# Substitutions in an antibody Fv directed at a LytTR-type protein

The target was an HTH LytTR-type domain-containing protein from Ligilactobacillus equi, and the binder was an antibody Fv.

Target sequence: MKIRFKKVSGMKIGDIFVEISAREYNQQVQKLEVKLQEPNDINIKVDGRVVKILLKELESVEVLGDYLKLYPQGLLFRGTLSQFLTRLPLNFIQVSRSTVINLNFLQKVEPALSGNKIAKLYSGQPVSISRRYWKDVRERILQ

Starting heavy and light chains: VH: EVQLVESGGGLVQPGGSLRLSCAASGFTYDLPVDHWVRQAPGKGLEWVAATNASIDGTTYADSVKGRFTISADTSKNTAYLQMNSLRAEDTAVYYCARKGLPPPGALYYWGQGTLVTVSS VL: DIQMTQSPSSLSASVGDRVTITCRASQSIKNGLAWYQQKPGKAPKLLIYSATSLQSGVPSRFSGSRSGTDFTLTISSLQPEDFATYYCQQYYSKPTFGQGTKVEIK

Predicted starting complex, target first:
């Protein structure tokens, strides 16, 4: 497989077009398409607009009424936490009824007075891990 | 440079005990997860145990539960595998391993392995 | 425990050949799958994580794919240094490995 870069000065900053040239559509082409579509991002609807979210930058998701709030982006979109989590890769885990965190941002876990645990994220944001979720969170950290 | 070095392997009789050590160096993150993976001669890989001392968490394969104890000393950056009631089928090369940074779930760092032989 | 069924157990191939190795999980593991390469007398080396992500420093001839619970490692053009044993491993739950696939020179 040959890869060539072509500078296209008229393209929107951040846009990349990938063209796959092959004699025929086969398993190799299909696999390359799947790899290029590897979930580095997801699309969500914000006020009727499609917004792309980079998963490596997504630290946490919090329920706010009928909405999910994304951190640090600050975006709100309508949905349920359980359905959204099914679209996220394995490093995202639910830590309470209302919160999902990205384990890639987890700095440490400390006890809380309530008997809950506190997840300290690299941003400095503390996030409560409820007792109900601790067993699953602990097992995922150990994986 | 990141390194994992196992020690403590050797020859032991069935029913005996042995303690393996895994000394780690060059790691700078706060949430290390230490794994042990073994490989019997001519056989495939078998995960054995994992620990994270920061969360006081341990987990074991069913084949070793109740006989092996994994631990870590964070001040020495060393993980241990205490193996009791050893059986012939525990004969293997034992590798220590750690996840990458941040923890992607896959074992990126591996030691060289230490041989444990359980034989009469 | 989640069983990983790896096939084939061995294969013979020539330099330049396209090699495909498959693992099937006994239940959904999302993208929680890694591929390792192991040469005799050496520790395993991580090739692919998250089912499809190429580890840094691994040649681009290695690729991983997922279709449901079926996972595939492909070597697009086999090189002399690729003759080794390959293992899949799930880390969605308590880790388990496939049985291994030995890739031999023909």
């Amino acid at each position: 497989m040959k890869i060539r870069f072509k500078k296209v000065s008229g393209m929107k900053i951040g846009d990349i077009f990938v063209e796959i040239s092959a004699r025929e559509y086969n398993q190799q082409v299909q696999k390359l398409e799947v790899k290029l579509q590897e979930p580095n991002d997801i699309n969500i609807k914000v006020d009727g607009r499609v917004v792309k979210i980079l998963l490596k930058e997504l630290e946490s998701v919090e329920v706010l009424g009928d909405y999910l709030k994304l951190y640090p982006q600050g975006l709100l979109f309508r949905g349920t936490l359980s359905q959204f989590l099914t679209r996220l890769p394995l490093n995202f885990i639910q830590v309470s009824r209302s919160t999902v965190i990205n384990l890639n941002f987890l700095q440490k876990v400390e006890p809380a007075l309530s008997g809950n645990k506190i997840a300290k994220l690299y941003s400095g944001q503390p996030v409560s891990i409820s007792r109900r979720y601790w067993k699953d969170v602990r097992e995922r950290i150990l994986q | 440079e990141v390194q994992l070095v196992e020690s403590g392997g050797g020859l032991v009789q069935p029913g005996g005990s042995l303690r393996l050590s895994c000394a780690a160096s060059g790691f700078t993150y706060d949430l290390p997860v230490d794994h042990w993976v073994r490989q019997a001669p001519g056989k495939g890989l078998e995960w054995v145990a994992a620990t994270n001392a920061s969360i006081d968490g341990t987990t074991y394969a069913d084949s070793v539960k109740g006989r092996f104890t994994i631990s870590a000393d964070t001040s020495k950056n060393t993980a241990y595998l205490q193996m009791n009631s050893l059986r012939a089928e525990d004969t293997a090369v034992y590798y220590c391993a750690r996840k990458g940074l941040p923890p992607p779930g896959a074992l990126y760092y591996w030691g060289q392995g230490t041989l444990v032989t359980v034989s009469s | 425990d989640i069983q990983m069924t790896q096939s084939p157990s061995s294969l013979s191939a020539s330099v330049g050949d396209r090699v495909t190795i498959t693992c099937r999980a006994s239940q959904s593991i999302k993208n929680g799958l890694a591929w390792y390469q192991q040469k005799p007398g050496k520790a395993p080396k991580l090739l692919i994580y998250s089912a499809t992500s190429l580890q840094s420093g691994v040649p681009s001839r290695f690729s991983g794919s997922r279709s449901g619970t079926d996972f595939t490692l492909t070597i697009s053009s086999l090189q002399p240094e690729d003759f080794a044993t390959y293992y899949c491993q799930q880390y969605y739950s308590k880790p388990t490995f496939g049985q291994g696939t030995k890739v031999e020179i023909k």

Residues are numbered sequentially along each chain, not by an antibody convention. All structures and binding effects here are computed estimates that experiments would still have to confirm.

The site included the target's last helix, bearing Trp134, Arg138, Ile141 and Leu142, together with the terminal Gln143, the stretch from Asn104 to Val109 and a loop around Leu90. In the starting model, heavy Leu31, Val33, Ile55 and Thr59 covered the helix, while heavy His35 and Lys99 hydrogen-bonded to the backbone at its end. Light Tyr91 and Tyr92 rested against target Leu90.

## 1. Heavy Asp30→Glu and Tyr108→Ala

Heavy Asp30→Glu with heavy Tyr108→Ala improved predicted binding, and this mutant became the running best. Asp30 had lain against target Gln107 and hydrogen-bonded to it, whereas the longer glutamate only grazed target Gln107 and Lys108. Neither residue at heavy position 108 made lasting contact with the target, so the contacts did not explain the gain.

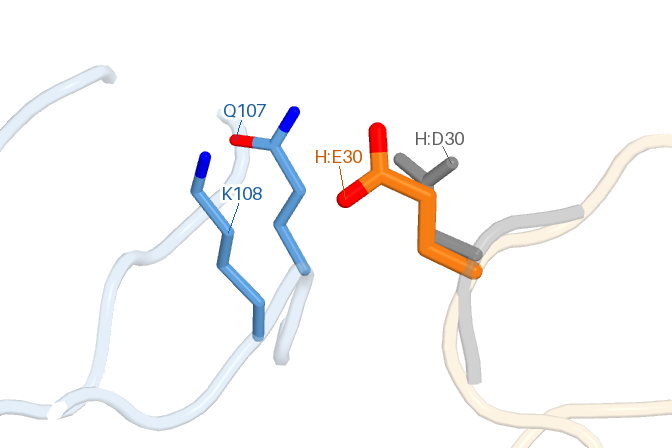
Heavy Asp30→Glu near target Gln107 and Lys108, with the old binder laid onto the new pose, the old side chain gray, the new one orange and target residues blue. Here and below, any dashes link polar atoms that lie close in one sampled model; a bond that most other predictions lack is treated as absent in the text.

## 2. Heavy Gly105→Ser

Heavy Gly105→Ser was predicted to be neutral and was not kept. Glycine and serine both merely brushed target Gln143, suggesting that this CDR-H3 position had room for a small hydroxyl group but no useful partner for it.

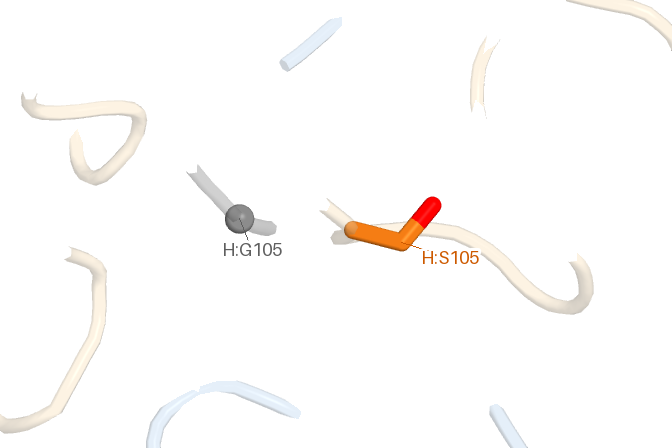
Heavy Gly105→Ser, with no target residue near enough to be drawn.

## 3. Light Ser93→Tyr

Light Ser93→Tyr came out behind the running best in the prediction. Like serine, the tyrosine made only marginal contact with target Gln143. Nearby, target Leu90 lost its packing with light Tyr91 and gained contact with light Lys30. The bulky ring may have disturbed its neighbours, exchanging an aromatic contact for a less suitable one.

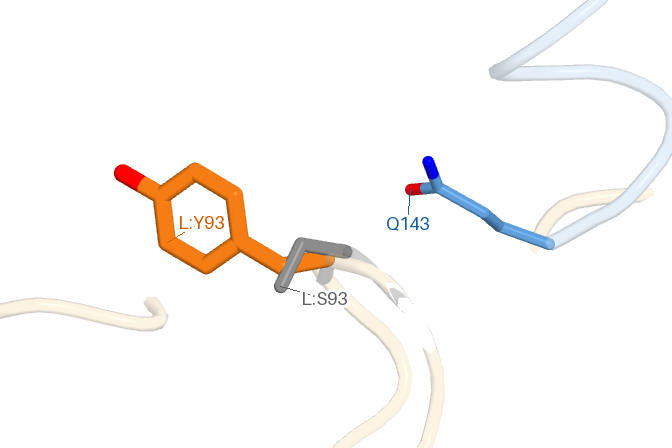
Light Ser93→Tyr near target Gln143, with the old binder laid onto the new pose.

## 4. Light Lys30→Thr and Thr52→Ser

Combining light Lys30→Thr and Thr52→Ser greatly reduced predicted binding. In the running best, Lys30 hydrogen-bonded to the backbone of target Leu88, and Thr52 leaned on target Gln37. The mutant could not be placed reliably on the target. Threonine lacks lysine's reach and serine lacks threonine's methyl group, so either substitution could have removed a useful contact.

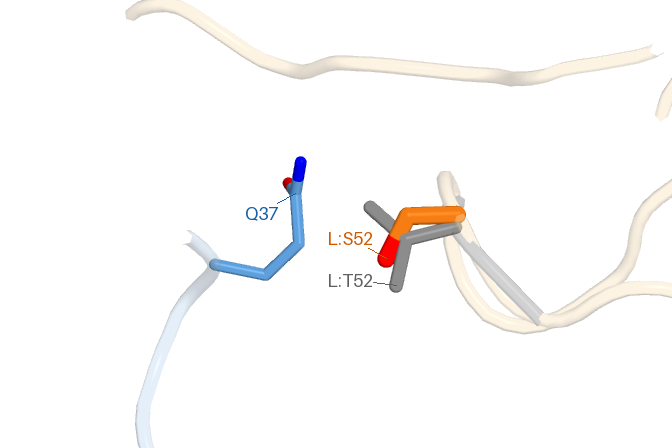
Light Thr52→Ser near target Gln37, with the mutant laid onto the earlier pose.

## 5. Heavy Pro104→Glu and light Ser93→Arg

Heavy Pro104→Glu together with light Ser93→Arg was predicted to impair binding. The proline had packed against target Asn91, but the glutamate found no steady partner. Arg93 made a backbone hydrogen bond to target Gln143, and heavy Leu31 gained contact with target Ile141. Losing proline's packing and rigidity may have outweighed these additions, although the arginine could also have been responsible.

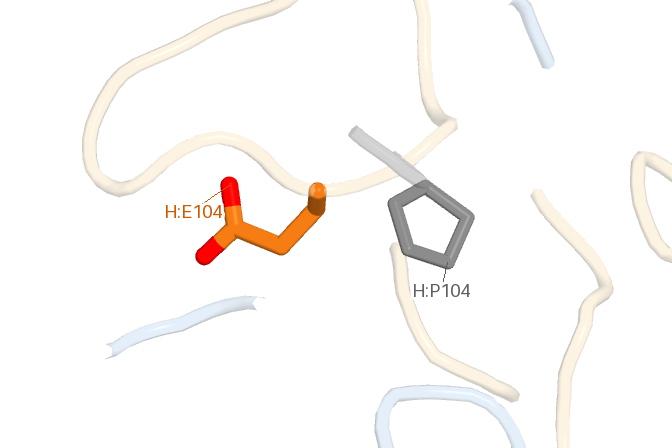
Heavy Pro104→Glu, with the old binder laid onto the new pose and no target residue within drawing range.

## 6. Heavy Thr59→Phe

Heavy Thr59→Phe was expected to reduce affinity. Threonine had sat against target Leu142, and with phenylalanine the binding geometry became uncertain. An aromatic ring can be a good partner for leucine, but this one was probably too large for the space.

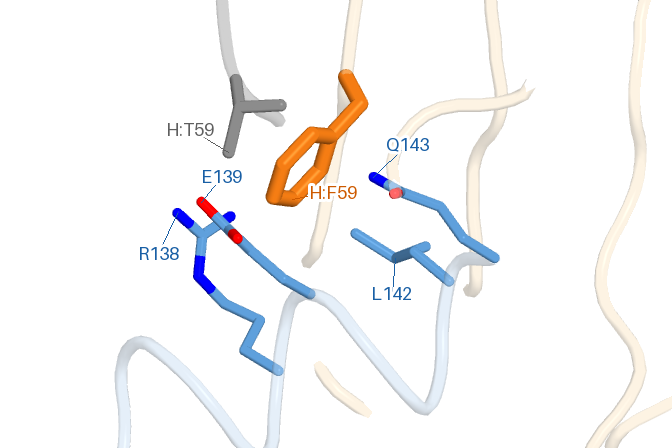
Heavy Thr59→Phe with target Arg138, Glu139, Leu142 and Gln143.

## 7. Heavy Thr51→Leu and Asp56→Glu, light Ser93→Tyr

The mutant carrying heavy Thr51→Leu, heavy Asp56→Glu and light Ser93→Tyr fell far behind in the prediction. The original residues had only skimmed target Leu142, Arg138 and Gln143, respectively, and the mutant gave no dependable model of the complex. Every side chain grew, making crowding plausible. Tyr93 had already been unfavorable alone, but the share of each heavy substitution remained unknown.

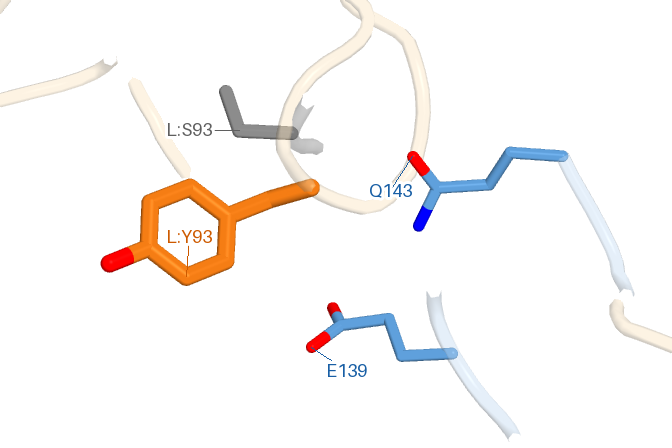
Light Ser93→Tyr with target Glu139 and Gln143.

## 8. Heavy Glu30→Ile, Ala50→Ser and Ser54→Leu

Heavy Glu30→Ile, Ala50→Ser and Ser54→Leu were predicted to be deleterious as a set. Ile30 packed against target Gln107, which glutamate had only grazed, and Ser50 kept alanine's faint contact with target Leu142. Leu54 lost serine's slight contact with target Val109. Placing nonpolar groups beside a polar residue or in solvent may have been costly, but no substitution was isolated.

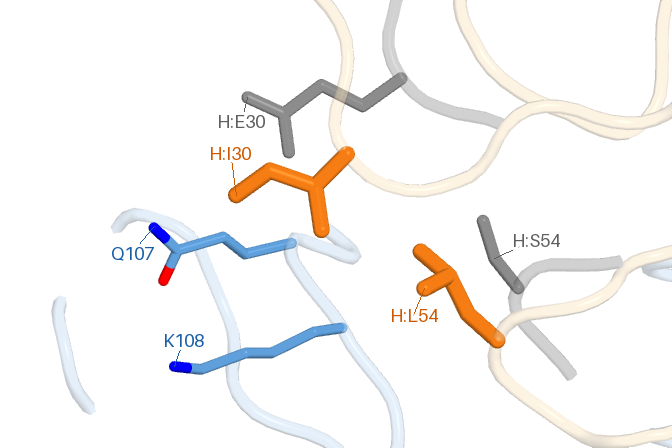
Heavy Glu30→Ile and Ser54→Leu with target Gln107 and Lys108.

## 9. Heavy Glu30→Asp

The reversion heavy Glu30→Asp left predicted binding essentially unchanged, so Glu30 stayed. Aspartate lightly touched target Gln107, much as glutamate had touched target Gln107 and Lys108. Because the two acids appeared interchangeable here, the first mutant's gain probably came from heavy Tyr108→Ala, perhaps through an indirect effect on CDR-H3.

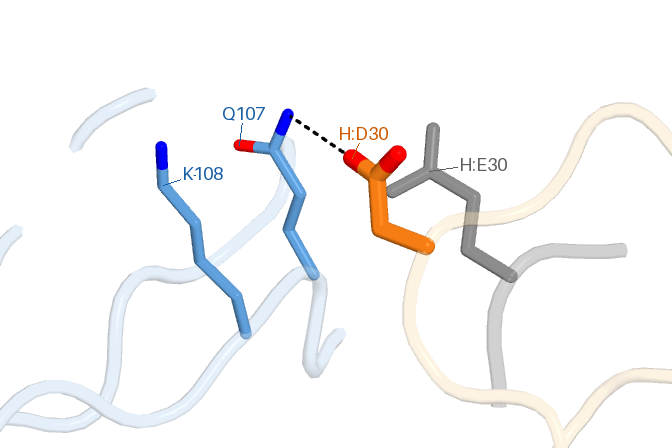
Heavy Glu30→Asp with target Gln107 and Lys108.

## 10. Light Asn31→Ile

Light Asn31→Ile was predicted to impair binding severely. Asparagine lay at the fringe of target Pro89 and Leu90 in the running best and had hydrogen-bonded to the Leu90 backbone in the starting model. No trustworthy placement emerged for the mutant. The branched isoleucine side chain cannot form hydrogen bonds, which may have made it a poor neighbour for this exposed backbone.

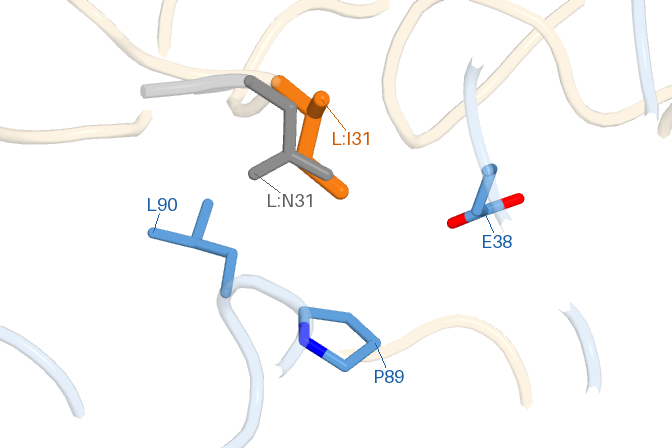
Light Asn31→Ile with target Glu38, Pro89 and Leu90.

## 11. Heavy Asn52→Ser

Heavy Asn52→Ser greatly improved predicted binding and entered the running best. Asparagine had made glancing contact with target Ile141 and Leu142, and serine retained only that with Leu142. However, heavy Leu31 now packed against target Ile141. The smaller residue may have let the heavy loops settle more comfortably on the helix. The same Leu31 contact had appeared in mutant 5, so it did not by itself guarantee a gain.

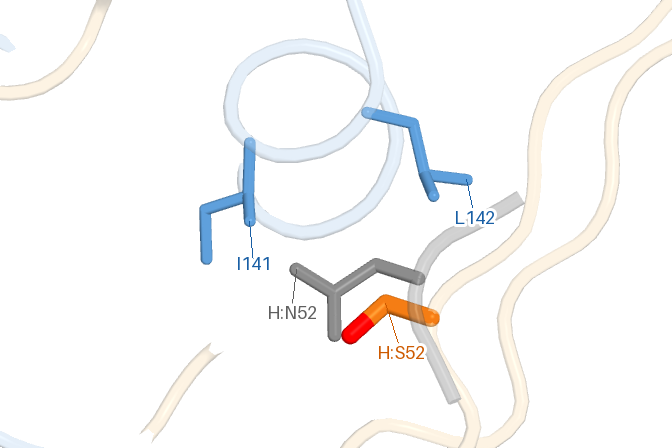
Heavy Asn52→Ser with target Ile141 and Leu142.

## 12. Heavy Asp56→Gly

Heavy Asp56→Gly came out ahead in the prediction and was carried forward. Aspartate had scarcely reached target Arg138, forming no salt bridge, and glycine brushed target Arg138 and Leu142. Elsewhere, heavy Pro103 gained packing and a backbone hydrogen bond with target Asn104, and light Lys30 met target Leu90, while heavy Ile55 lost its packing against target Leu142. Glycine's backbone freedom may have allowed the Fv to adjust its seating.

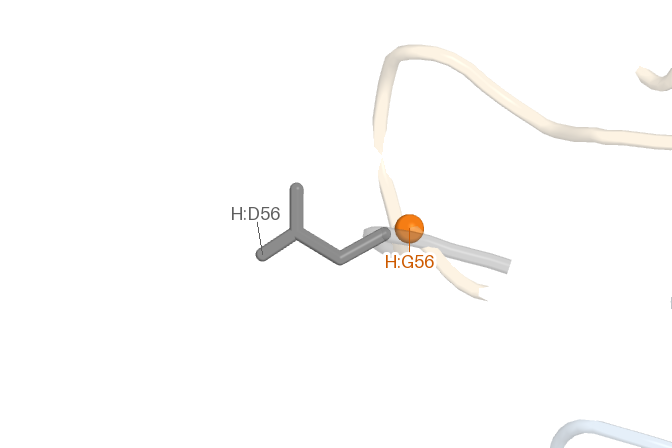
Heavy Asp56→Gly, with no target residue close enough to appear.

## 13. Heavy His35→Leu

With heavy His35→Leu, predicted binding was reduced. Histidine had hydrogen-bonded to the backbone of target Leu142 and rested against target Gln143, whereas leucine held no steady contact. Heavy Pro103 also lost its packing with target Leu103 and its hydrogen bonds to target Asn104, although heavy Pro104 reached target Arg140. The polar ring seemed to secure the target's tail in a way that a hydrocarbon could not.

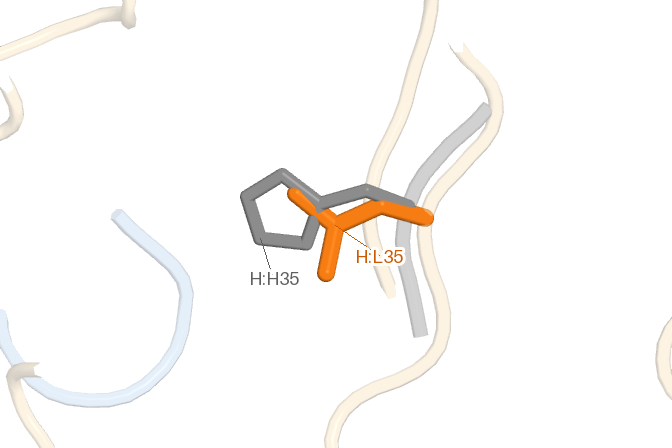
Heavy His35→Leu, with the old binder laid onto the new pose and no target residue near enough to show.

## 14. Heavy Pro103→Leu and Ala106→Gly, light Asn31→Asp

Heavy Pro103→Leu, heavy Ala106→Gly and light Asn31→Asp were together expected to enhance affinity, and all were kept. Heavy Leu103 preserved proline's backbone hydrogen bonds to target Asn104 but not its packing against target Leu103 and Asn104. Heavy position 106 had no stable target contact before or after. Light Asp31 retained the hydrogen bond that asparagine made to the target Leu90 backbone in the running best, and added contact with target Pro89.

Meanwhile, heavy Lys99 lost its hydrogen bond to the target Ile141 backbone and its packing with target Gln143. These mixed changes did not clearly explain the gain, and no single substitution could be credited.

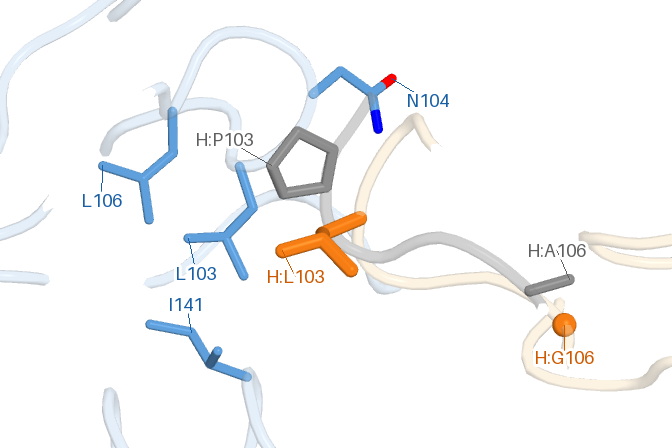
Heavy Pro103→Leu and Ala106→Gly with target Leu103, Asn104, Leu106 and Ile141.

## The final design and what this target wants

Mutant 14 was the overall best, far ahead of the start in predicted binding. It carried heavy Asp30→Glu, Asn52→Ser, Asp56→Gly, Pro103→Leu, Ala106→Gly and Tyr108→Ala, plus light Asn31→Asp, and its interface was modelled with confidence.

Final sequences: VH: EVQLVESGGGLVQPGGSLRLSCAASGFTYELPVDHWVRQAPGKGLEWVAATSASIGGTTYADSVKGRFTISADTSKNTAYLQMNSLRAEDTAVYYCARKGLPLPGGLAYWGQGTLVTVSS VL: DIQMTQSPSSLSASVGDRVTITCRASQSIKDGLAWYQQKPGKAPKLLIYSATSLQSGVPSRFSGSRSGTDFTLTISSLQPEDFATYYCQQYYSKPTFGQGTKVEIK

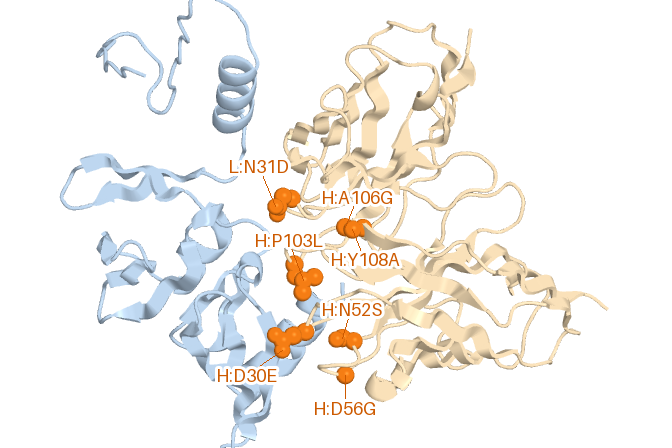
The whole final complex, with the target pale blue, the binder pale orange and side chains that differ from the start as orange spheres.

The predictions favored a nonpolar patch, heavy Leu31, Val33 and Ile55, over target Ile141 and its neighbours. Beside it they favored polar anchors for the target's tail: heavy His35 and Lys99 bonded to the backbone of target Leu142 and Gln143, and the backbone of light Ser93 and Lys94 also held Gln143. Small residues suited CDR-H2, where heavy Ser52 and Gly56 each brought a predicted gain as single substitutions.

Heavy Pro102 and the backbone of heavy Leu103 engaged target Asn104, while heavy Pro104 and light Tyr91 and Tyr92 surrounded target Leu90. The target backbone around that loop was matched by polar side chains, light Lys30 and Asp31. Heavy Glu30 ended with a hydrogen bond to target Gln107 and a salt bridge to target Lys108, although aspartate had served about equally well when tested.

The predictions argued against aromatic bulk at heavy 59 or light 93, and against aliphatic replacements for the hydrogen-bonding residues at heavy 35 and light 31. Less certainly, because those substitutions came in pairs, they also favored keeping light Lys30, light Thr52 and heavy Pro104.